# Side-chain swaps in a minibinder for a bacterial response regulator

Target, a bacterial two-component system response regulator: MRILLIEDDMLIGDGIKTGLSKMGFSVDWFTQGRQGKEALYSAPYDAVILDLTLPGMDGRDILREWREKGQREPVLILTARDALEERVEGLRLGADDYLCKPFALIEVAARLEALIAPNQRPGQQRAAPR

Starting minibinder: SRRERVRARAVAYAKTYFRRHGLSPEDPEAQEVFAKMEEIVRGSDDEAYGMFLAMNYAAIQNAEIMDRRARAQ

Folding the sequences together gives this model.
Amino acid sequence: MRILLIEDDMLIGDGIKTGLSKMGFSVDWFTQGRQGKEALYSAPYDAVILDLTLPGMDGRDILREWREKGQREPVLILTARDALEERVEGLRLGADDYLCKPFALIEVAARLEALIAPNQRPGQQRAAPR
Amino acid sequence: SRRERVRARAVAYAKTYFRRHGLSPEDPEAQEVFAKMEEIVRGSDDEAYGMFLAMNYAAIQNAEIMDRRARAQ
Repeated sequence: MRILLIEDDMLIGDGIKTGLSKMGFSVDWFTQGRQGKEALYSAPYDAVILDLTLPGMDGRDILREWREKGQREPVLILTARDALEERVEGLRLGADDYLCKPFALIEVAARLEALIAPNQRPGQQRAAPR
Repeated sequence: SRRERVRARAVAYAKTYFRRHGLSPEDPEAQEVFAKMEEIVRGSDDEAYGMFLAMNYAAIQNAEIMDRRARAQ
């Protein structure tokens, strides 16, 4: 599974990339919002991890542009903001899930797996569990 | 050192996490978790990954502590 990670914090980004790689994900990590935004246009990804708070760029603007241009890859938002209004805004912009910092890496992995296999209702997962 | 900063950041993250999930960072059981988290980071080959191993541990311990206390009422 190929993951696009846009996270400017070096410790958080390195930890997510390394940890998810050990779990079998392939992670392309960008610390700059513009470069990460363009990466989705240039390569196929199974999901995106997007920090909304990036230097010089609002992650919500990145998500809005992607959806306007027809990119439909699942997006997990990471944010330091836990206000209800901000969660609703991200979901309305086309995010698929949301996780507030600080978090455990097992939470990120679980949410990514759920996003990449979206057709699995609890009663129907017996046909093709992953 | 970079490793010392990683350990401090992991503990700071766990303090915020615990407050959000009902465990005071000053609680003796929380203090034991912080000490173990520092050991986890110290023992990891990759400092950034070690921080997340320590956070995984802290999240599990928070849940176990709170569940145990709820059952003891």

All structures and outcomes here come from computation, and none has been measured.

## 1. Tyr13Asp

The starting binder is the reference, meaning the best design so far. Its Tyr13, in helix 1, rests against target Ile12 and Pro102. What does aspartate do here?

Prediction: Predicted binding is much weaker, and the candidate has no reliable placement. This version of the binder probably depends on the ring's nonpolar contacts.

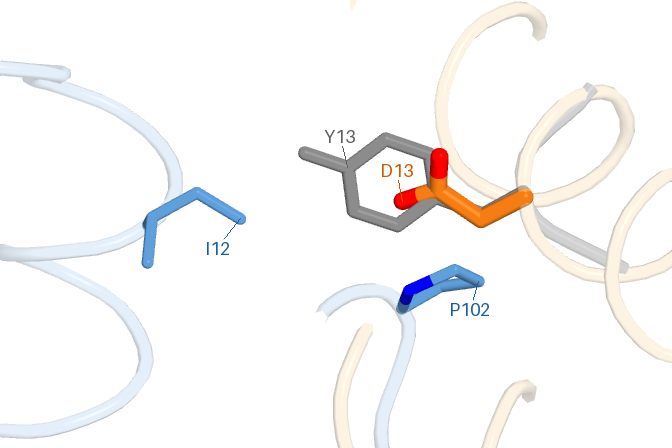
Tyr13Asp overlaid on the reference pose, with the old side chain gray, the new one orange, and target Ile12 and Pro102 blue. These views use one predicted model apiece and draw its polar contacts as dashes; the discussion ignores those that don't recur across predictions.

## 2. Arg20Leu

Binder Arg20, in helix 1, hydrogen-bonds to the backbone of target Lys101. How does leucine compare?

Prediction: The swap brings a large predicted loss. No convincing complex emerges, plausibly because leucine's side chain cannot donate a hydrogen bond.

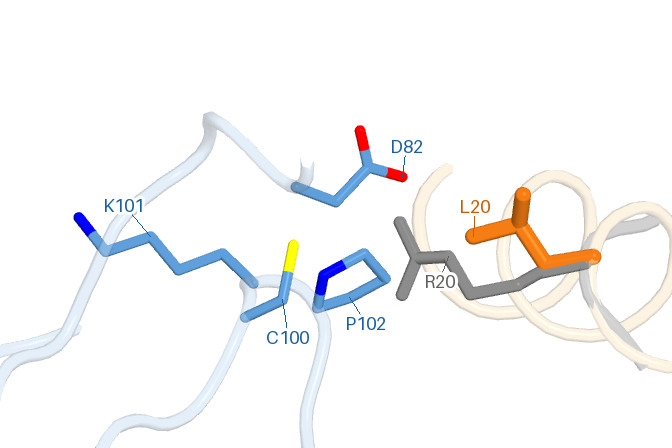
Arg20Leu overlaid on the reference pose, near target Cys100, Lys101 and Pro102.

## 3. Met55Leu

Binder Met55, in helix 3, only grazes target Phe103 and Ala104. What happens with leucine?

Prediction: Predicted affinity is far lower, and the binding arrangement is uncertain. Such light contacts do not explain so large an effect.

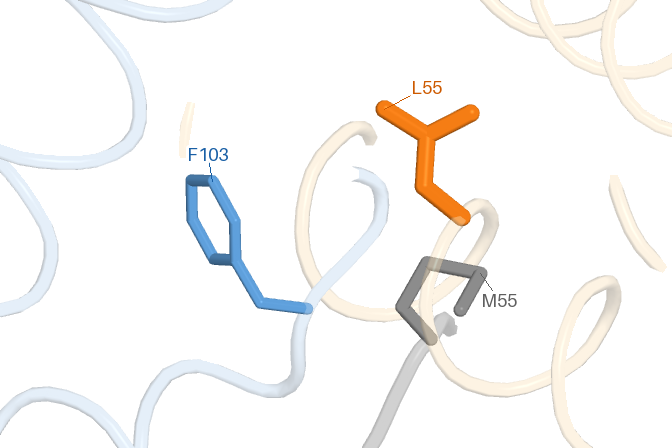
Met55Leu beside target Phe103.

## 4. Tyr13Val

What if valine replaces binder Tyr13, whose ring lies against target Ile12 and Pro102?

Prediction: This candidate is predicted to bind much worse, with no dependable pose. Nonpolar character alone seems insufficient to replace the ring in this reference.

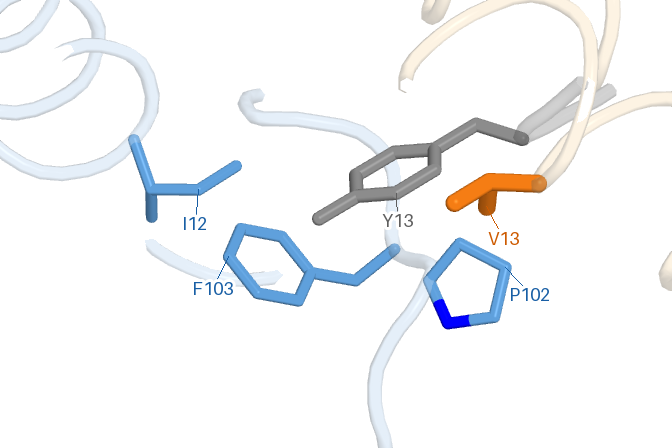
Tyr13Val overlaid on the reference pose, with target Ile12, Pro102 and Phe103.

## 5. Thr16Phe

Binder Thr16, in helix 1, touches target Pro102. How does phenylalanine fare there?

Prediction: Predicted binding is weaker, and the candidate's position is unresolved. The space beside the target loop may be too tight for a ring.

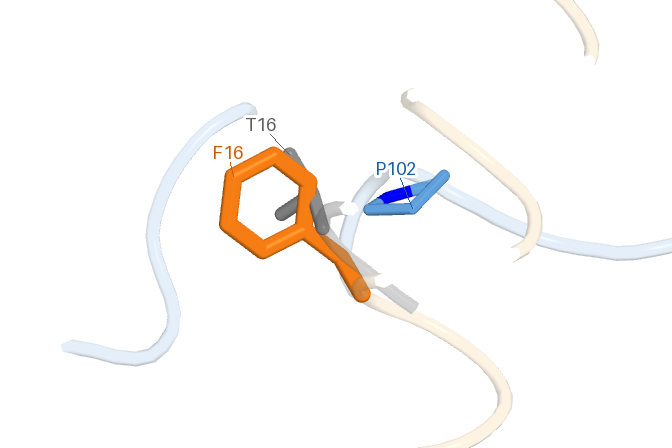
Thr16Phe beside target Pro102.

## 6. Asn56Asp

Binder Asn56, in helix 3, hydrogen-bonds to the backbone of target Leu105 and Ile106 and leans on Ile106. What follows from making it aspartate?

Prediction: A large predicted gain makes this candidate the reference. Asp56 keeps those contacts and also packs against Leu105. These target residues begin a helix, where exposed backbone NH groups and a partial positive charge probably favor a carboxylate over a neutral amide.

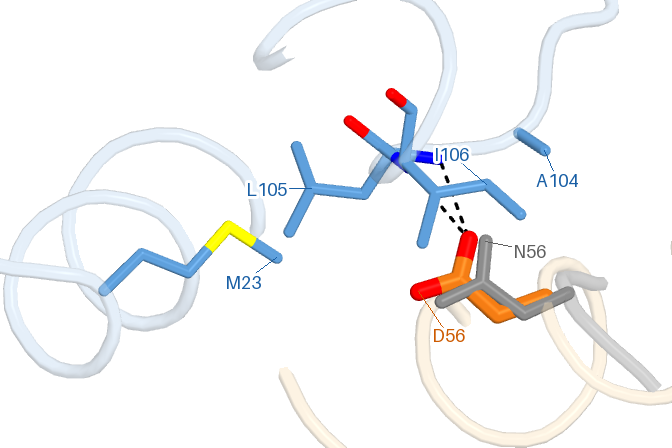
Asn56Asp with target Ala104, Leu105 and Ile106.

## 7. Asp56Pro

Binder Asp56 now engages the backbone of target Leu105 and Ile106. What does proline do in its place?

Prediction: Predicted affinity is much lower, with no trustworthy pose. Proline's side chain cannot accept hydrogen bonds and may also distort binder helix 3.

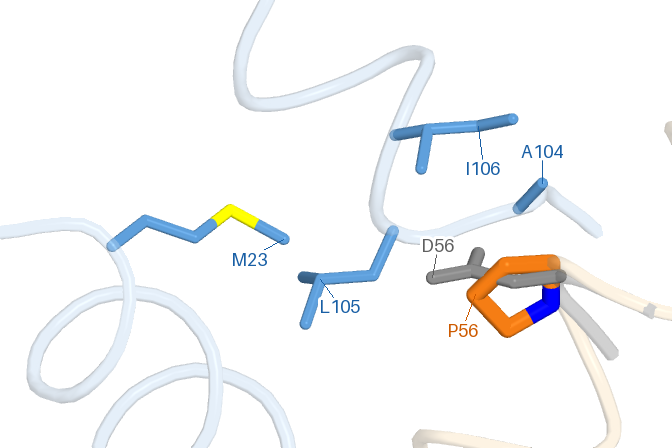
Asp56Pro overlaid on the reference pose, near target Ala104, Leu105 and Ile106.

## 8. Met51Tyr

Binder Met51, in helix 3, sits against target Leu11. How does tyrosine compare?

Prediction: The candidate is predicted to bind better, so Met51Tyr joins Asn56Asp in the reference. Tyr51 reaches target Ile12 as well as Leu11, likely covering this nonpolar patch more fully.

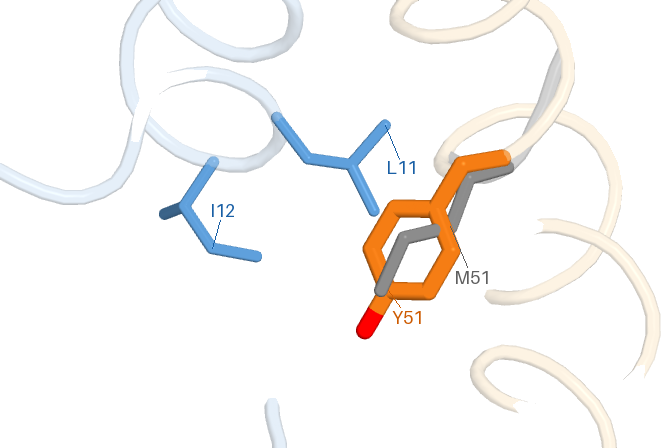
Met51Tyr with target Leu11 and Ile12.

## 9. Tyr51Trp

Binder Tyr51 spans target Leu11 and Ile12. What happens with tryptophan?

Prediction: Predicted binding is far weaker. Trp51 touches the same residues, so the contacts leave the loss unexplained. Its bulkier ring may fit less comfortably.

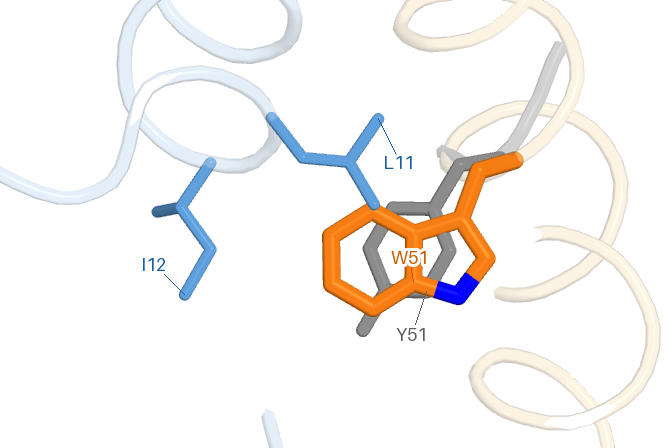
Tyr51Trp with target Leu11 and Ile12.

## 10. Arg20Val

In this reference, binder Arg20 hydrogen-bonds to the backbone of target Lys101 and Pro102. How does valine fare?

Prediction: The result is a large predicted loss. Val20 touches target Arg81 but makes no bonds to the target backbone. As with leucine, the missing polar group is the likely cause.

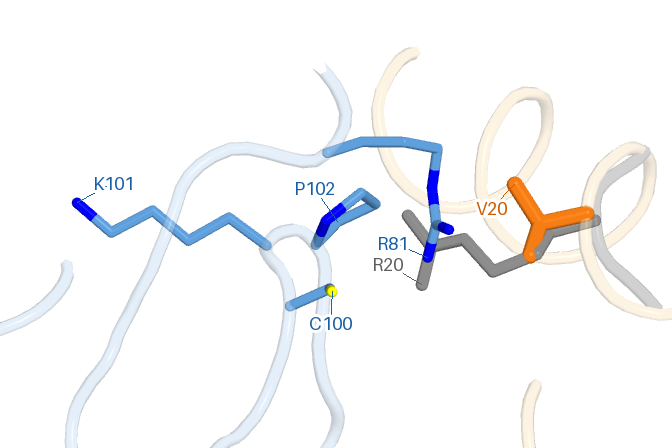
Arg20Val with target Arg81, Lys101 and Pro102.

## 11. Phe52Lys

Binder Phe52, in helix 3, nestles among target Ile12, Gly15, Ile16, Phe103 and Leu105. What if it becomes lysine?

Prediction: Predicted affinity falls sharply, and the binder cannot be placed with confidence. Burying a charge in this nonpolar pocket is probably costly, as is removing the ring.

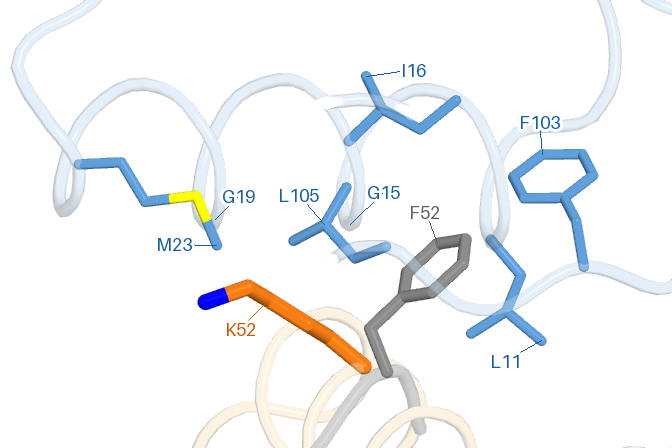
Phe52Lys overlaid on the reference pose, among target Gly15, Ile16, Phe103 and Leu105.

## 12. Asp56Asn

Binder Asp56 both hydrogen-bonds to and packs against target Leu105 and Ile106. With Tyr51 present, what does restoring asparagine do?

Prediction: This candidate is predicted to bind much worse. The backbone bonds persist, but packing against Leu105 disappears, and binder Tyr17 loses touch with target Phe103. This supports the idea that the charge matters beyond hydrogen bonding alone.

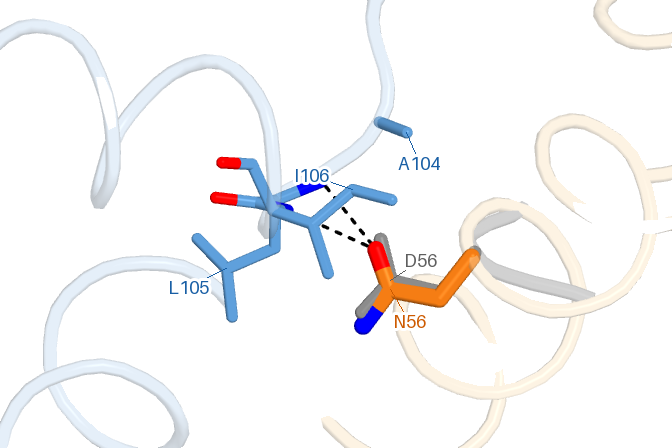
Asp56Asn with target Ala104, Leu105 and Ile106.

## 13. Tyr51Val

How does valine compare with binder Tyr51, which covers target Leu11 and Ile12?

Prediction: Predicted binding is weaker. Val51 reaches only Leu11, and binder Phe52 loses contact with target Ile16. Valine appears too short to span the patch.

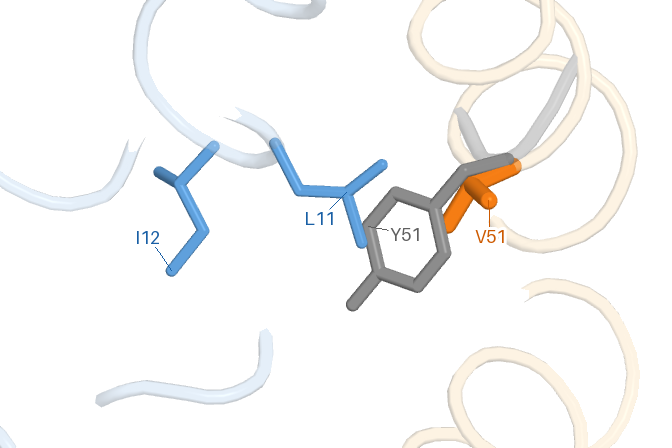
Tyr51Val with target Leu11 and Ile12.

## 14. Asp56Val

What if valine replaces binder Asp56 against the backbone of target Leu105 and Ile106?

Prediction: A large predicted loss follows, without a credible bound arrangement. Valine presumably leaves the target's backbone NH groups without a partner.

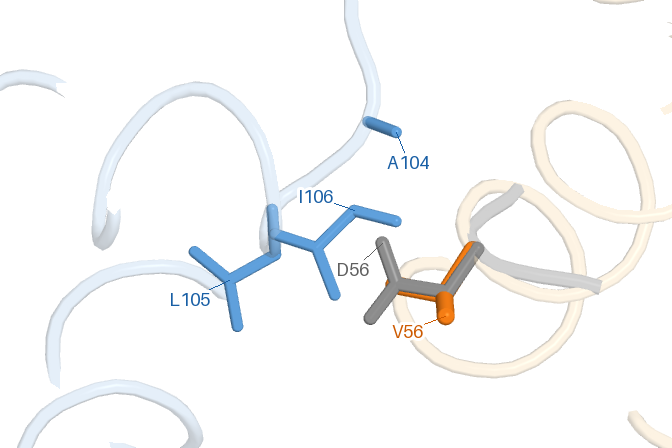
Asp56Val overlaid on the reference pose, near target Ala104, Leu105 and Ile106.

## 15. Met55Val

Binder Met55 now brushes target Pro102, Phe103 and Ala104. What does valine do here?

Prediction: Predicted affinity is lower. Val55 still skims Phe103 and Ala104, while binder Tyr13 gains a hydrogen bond to the target's Phe103 backbone and binder Asp56 meets target Ala104. These contacts offer no clear reason, though methionine's flexible, unbranched chain may fit better than valine or leucine.

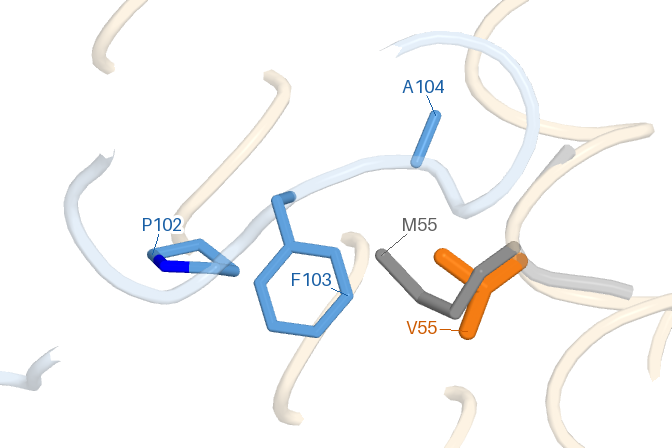
Met55Val with target Pro102, Phe103 and Ala104.

## 16. Ala48Tyr

Binder Ala48, in helix 3, lies against target Leu11 and Asp14. How does tyrosine fare?

Prediction: The candidate is predicted to bind worse. Tyr48 adds contact with target Met10, but binder Tyr51 loses target Ile12. The added ring may push its neighbor out of place.

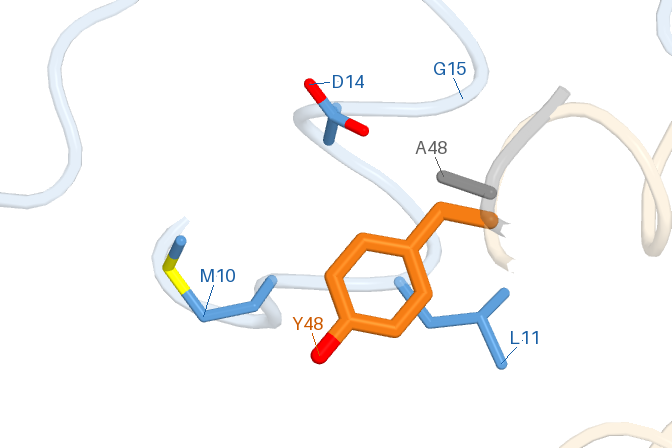
Ala48Tyr with target Met10, Leu11 and Asp14.

## 17. Tyr13Asp

With Tyr51 and Asp56 in the reference, binder Tyr13 touches only target Pro102. What does aspartate do in this setting?

Prediction: Predicted binding is stronger, and Tyr13Asp enters the reference. Asp13 keeps the Pro102 contact, while binder Arg9 gains target Ile12 and binder Tyr17 loses Pro102. The same swap caused a large predicted loss in the starting binder. Tyr51 covering Ile12 may have made the ring dispensable, although its influence cannot be separated from that of Asp56.

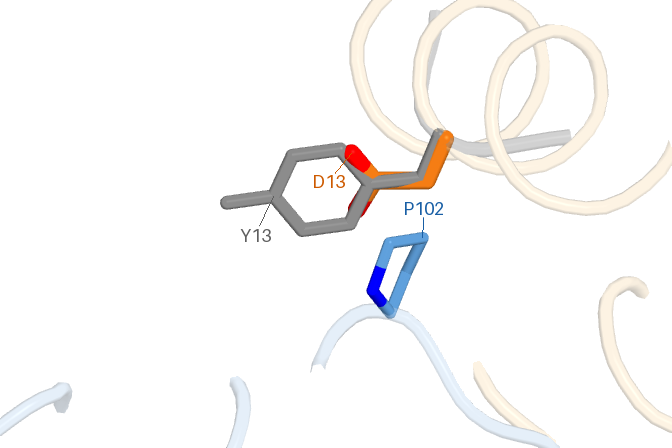
Tyr13Asp beside target Pro102.

## 18. Arg20Gln

Binder Arg20 now hydrogen-bonds to the backbone of target Cys100, Lys101 and Pro102 and rests against Cys100. How does glutamine compare?

Prediction: Predicted affinity is essentially unchanged, and the reference keeps arginine. Gln20 bonds to the Lys101 backbone and touches target Arg81, while binder Tyr17 regains Pro102. Donating a hydrogen bond seems to matter more here than carrying a positive charge.

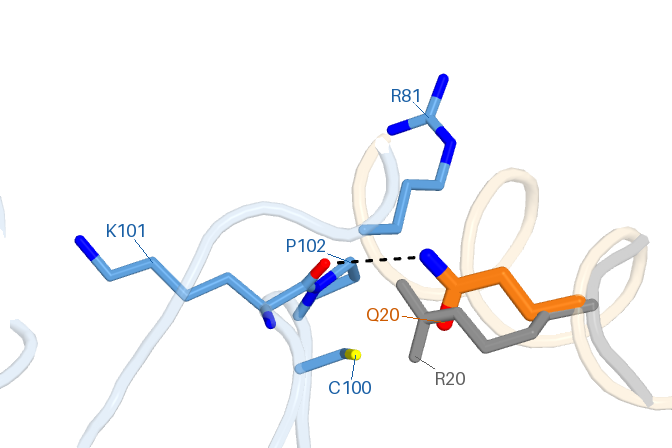
Arg20Gln with target Arg81, Cys100, Lys101 and Pro102.

## What does this target want from a binder?

The top-ranked design carries Tyr13Asp + Met51Tyr + Asn56Asp. It has a confidently modelled interface and is predicted to bind far better than the start.

Its sequence: SRRERVRARAVADAKTYFRRHGLSPEDPEAQEVFAKMEEIVRGSDDEAYGYFLAMDYAAIQNAEIMDRRARAQ

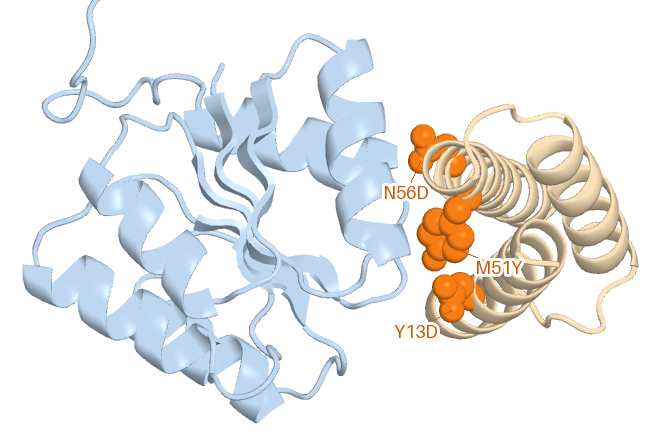
The whole final complex, with the target pale blue, the binder pale orange, and the changed side chains Asp13, Tyr51 and Asp56 as orange spheres.

On binder helix 3, the predictions favor aspartate at position 56, facing the backbone of target Leu105 and Ile106. Asparagine, valine and proline all fall far short. They also favor phenylalanine over a charged lysine in the nonpolar pocket around binder position 52, and tyrosine at 51 to cover target Leu11 and Ile12, where valine seems too small and tryptophan too bulky.

On binder helix 1, they favor a hydrogen-bond donor at position 20, arginine or glutamine, for the target backbone around Lys101. Position 13 depends on its surroundings: tyrosine is preferred in the starting binder, and aspartate once Tyr51 and Asp56 are present.

The predictions argue against nonpolar side chains at binder position 20, large rings at 16 and 48, and branched replacements for Met55, however slight its contacts look.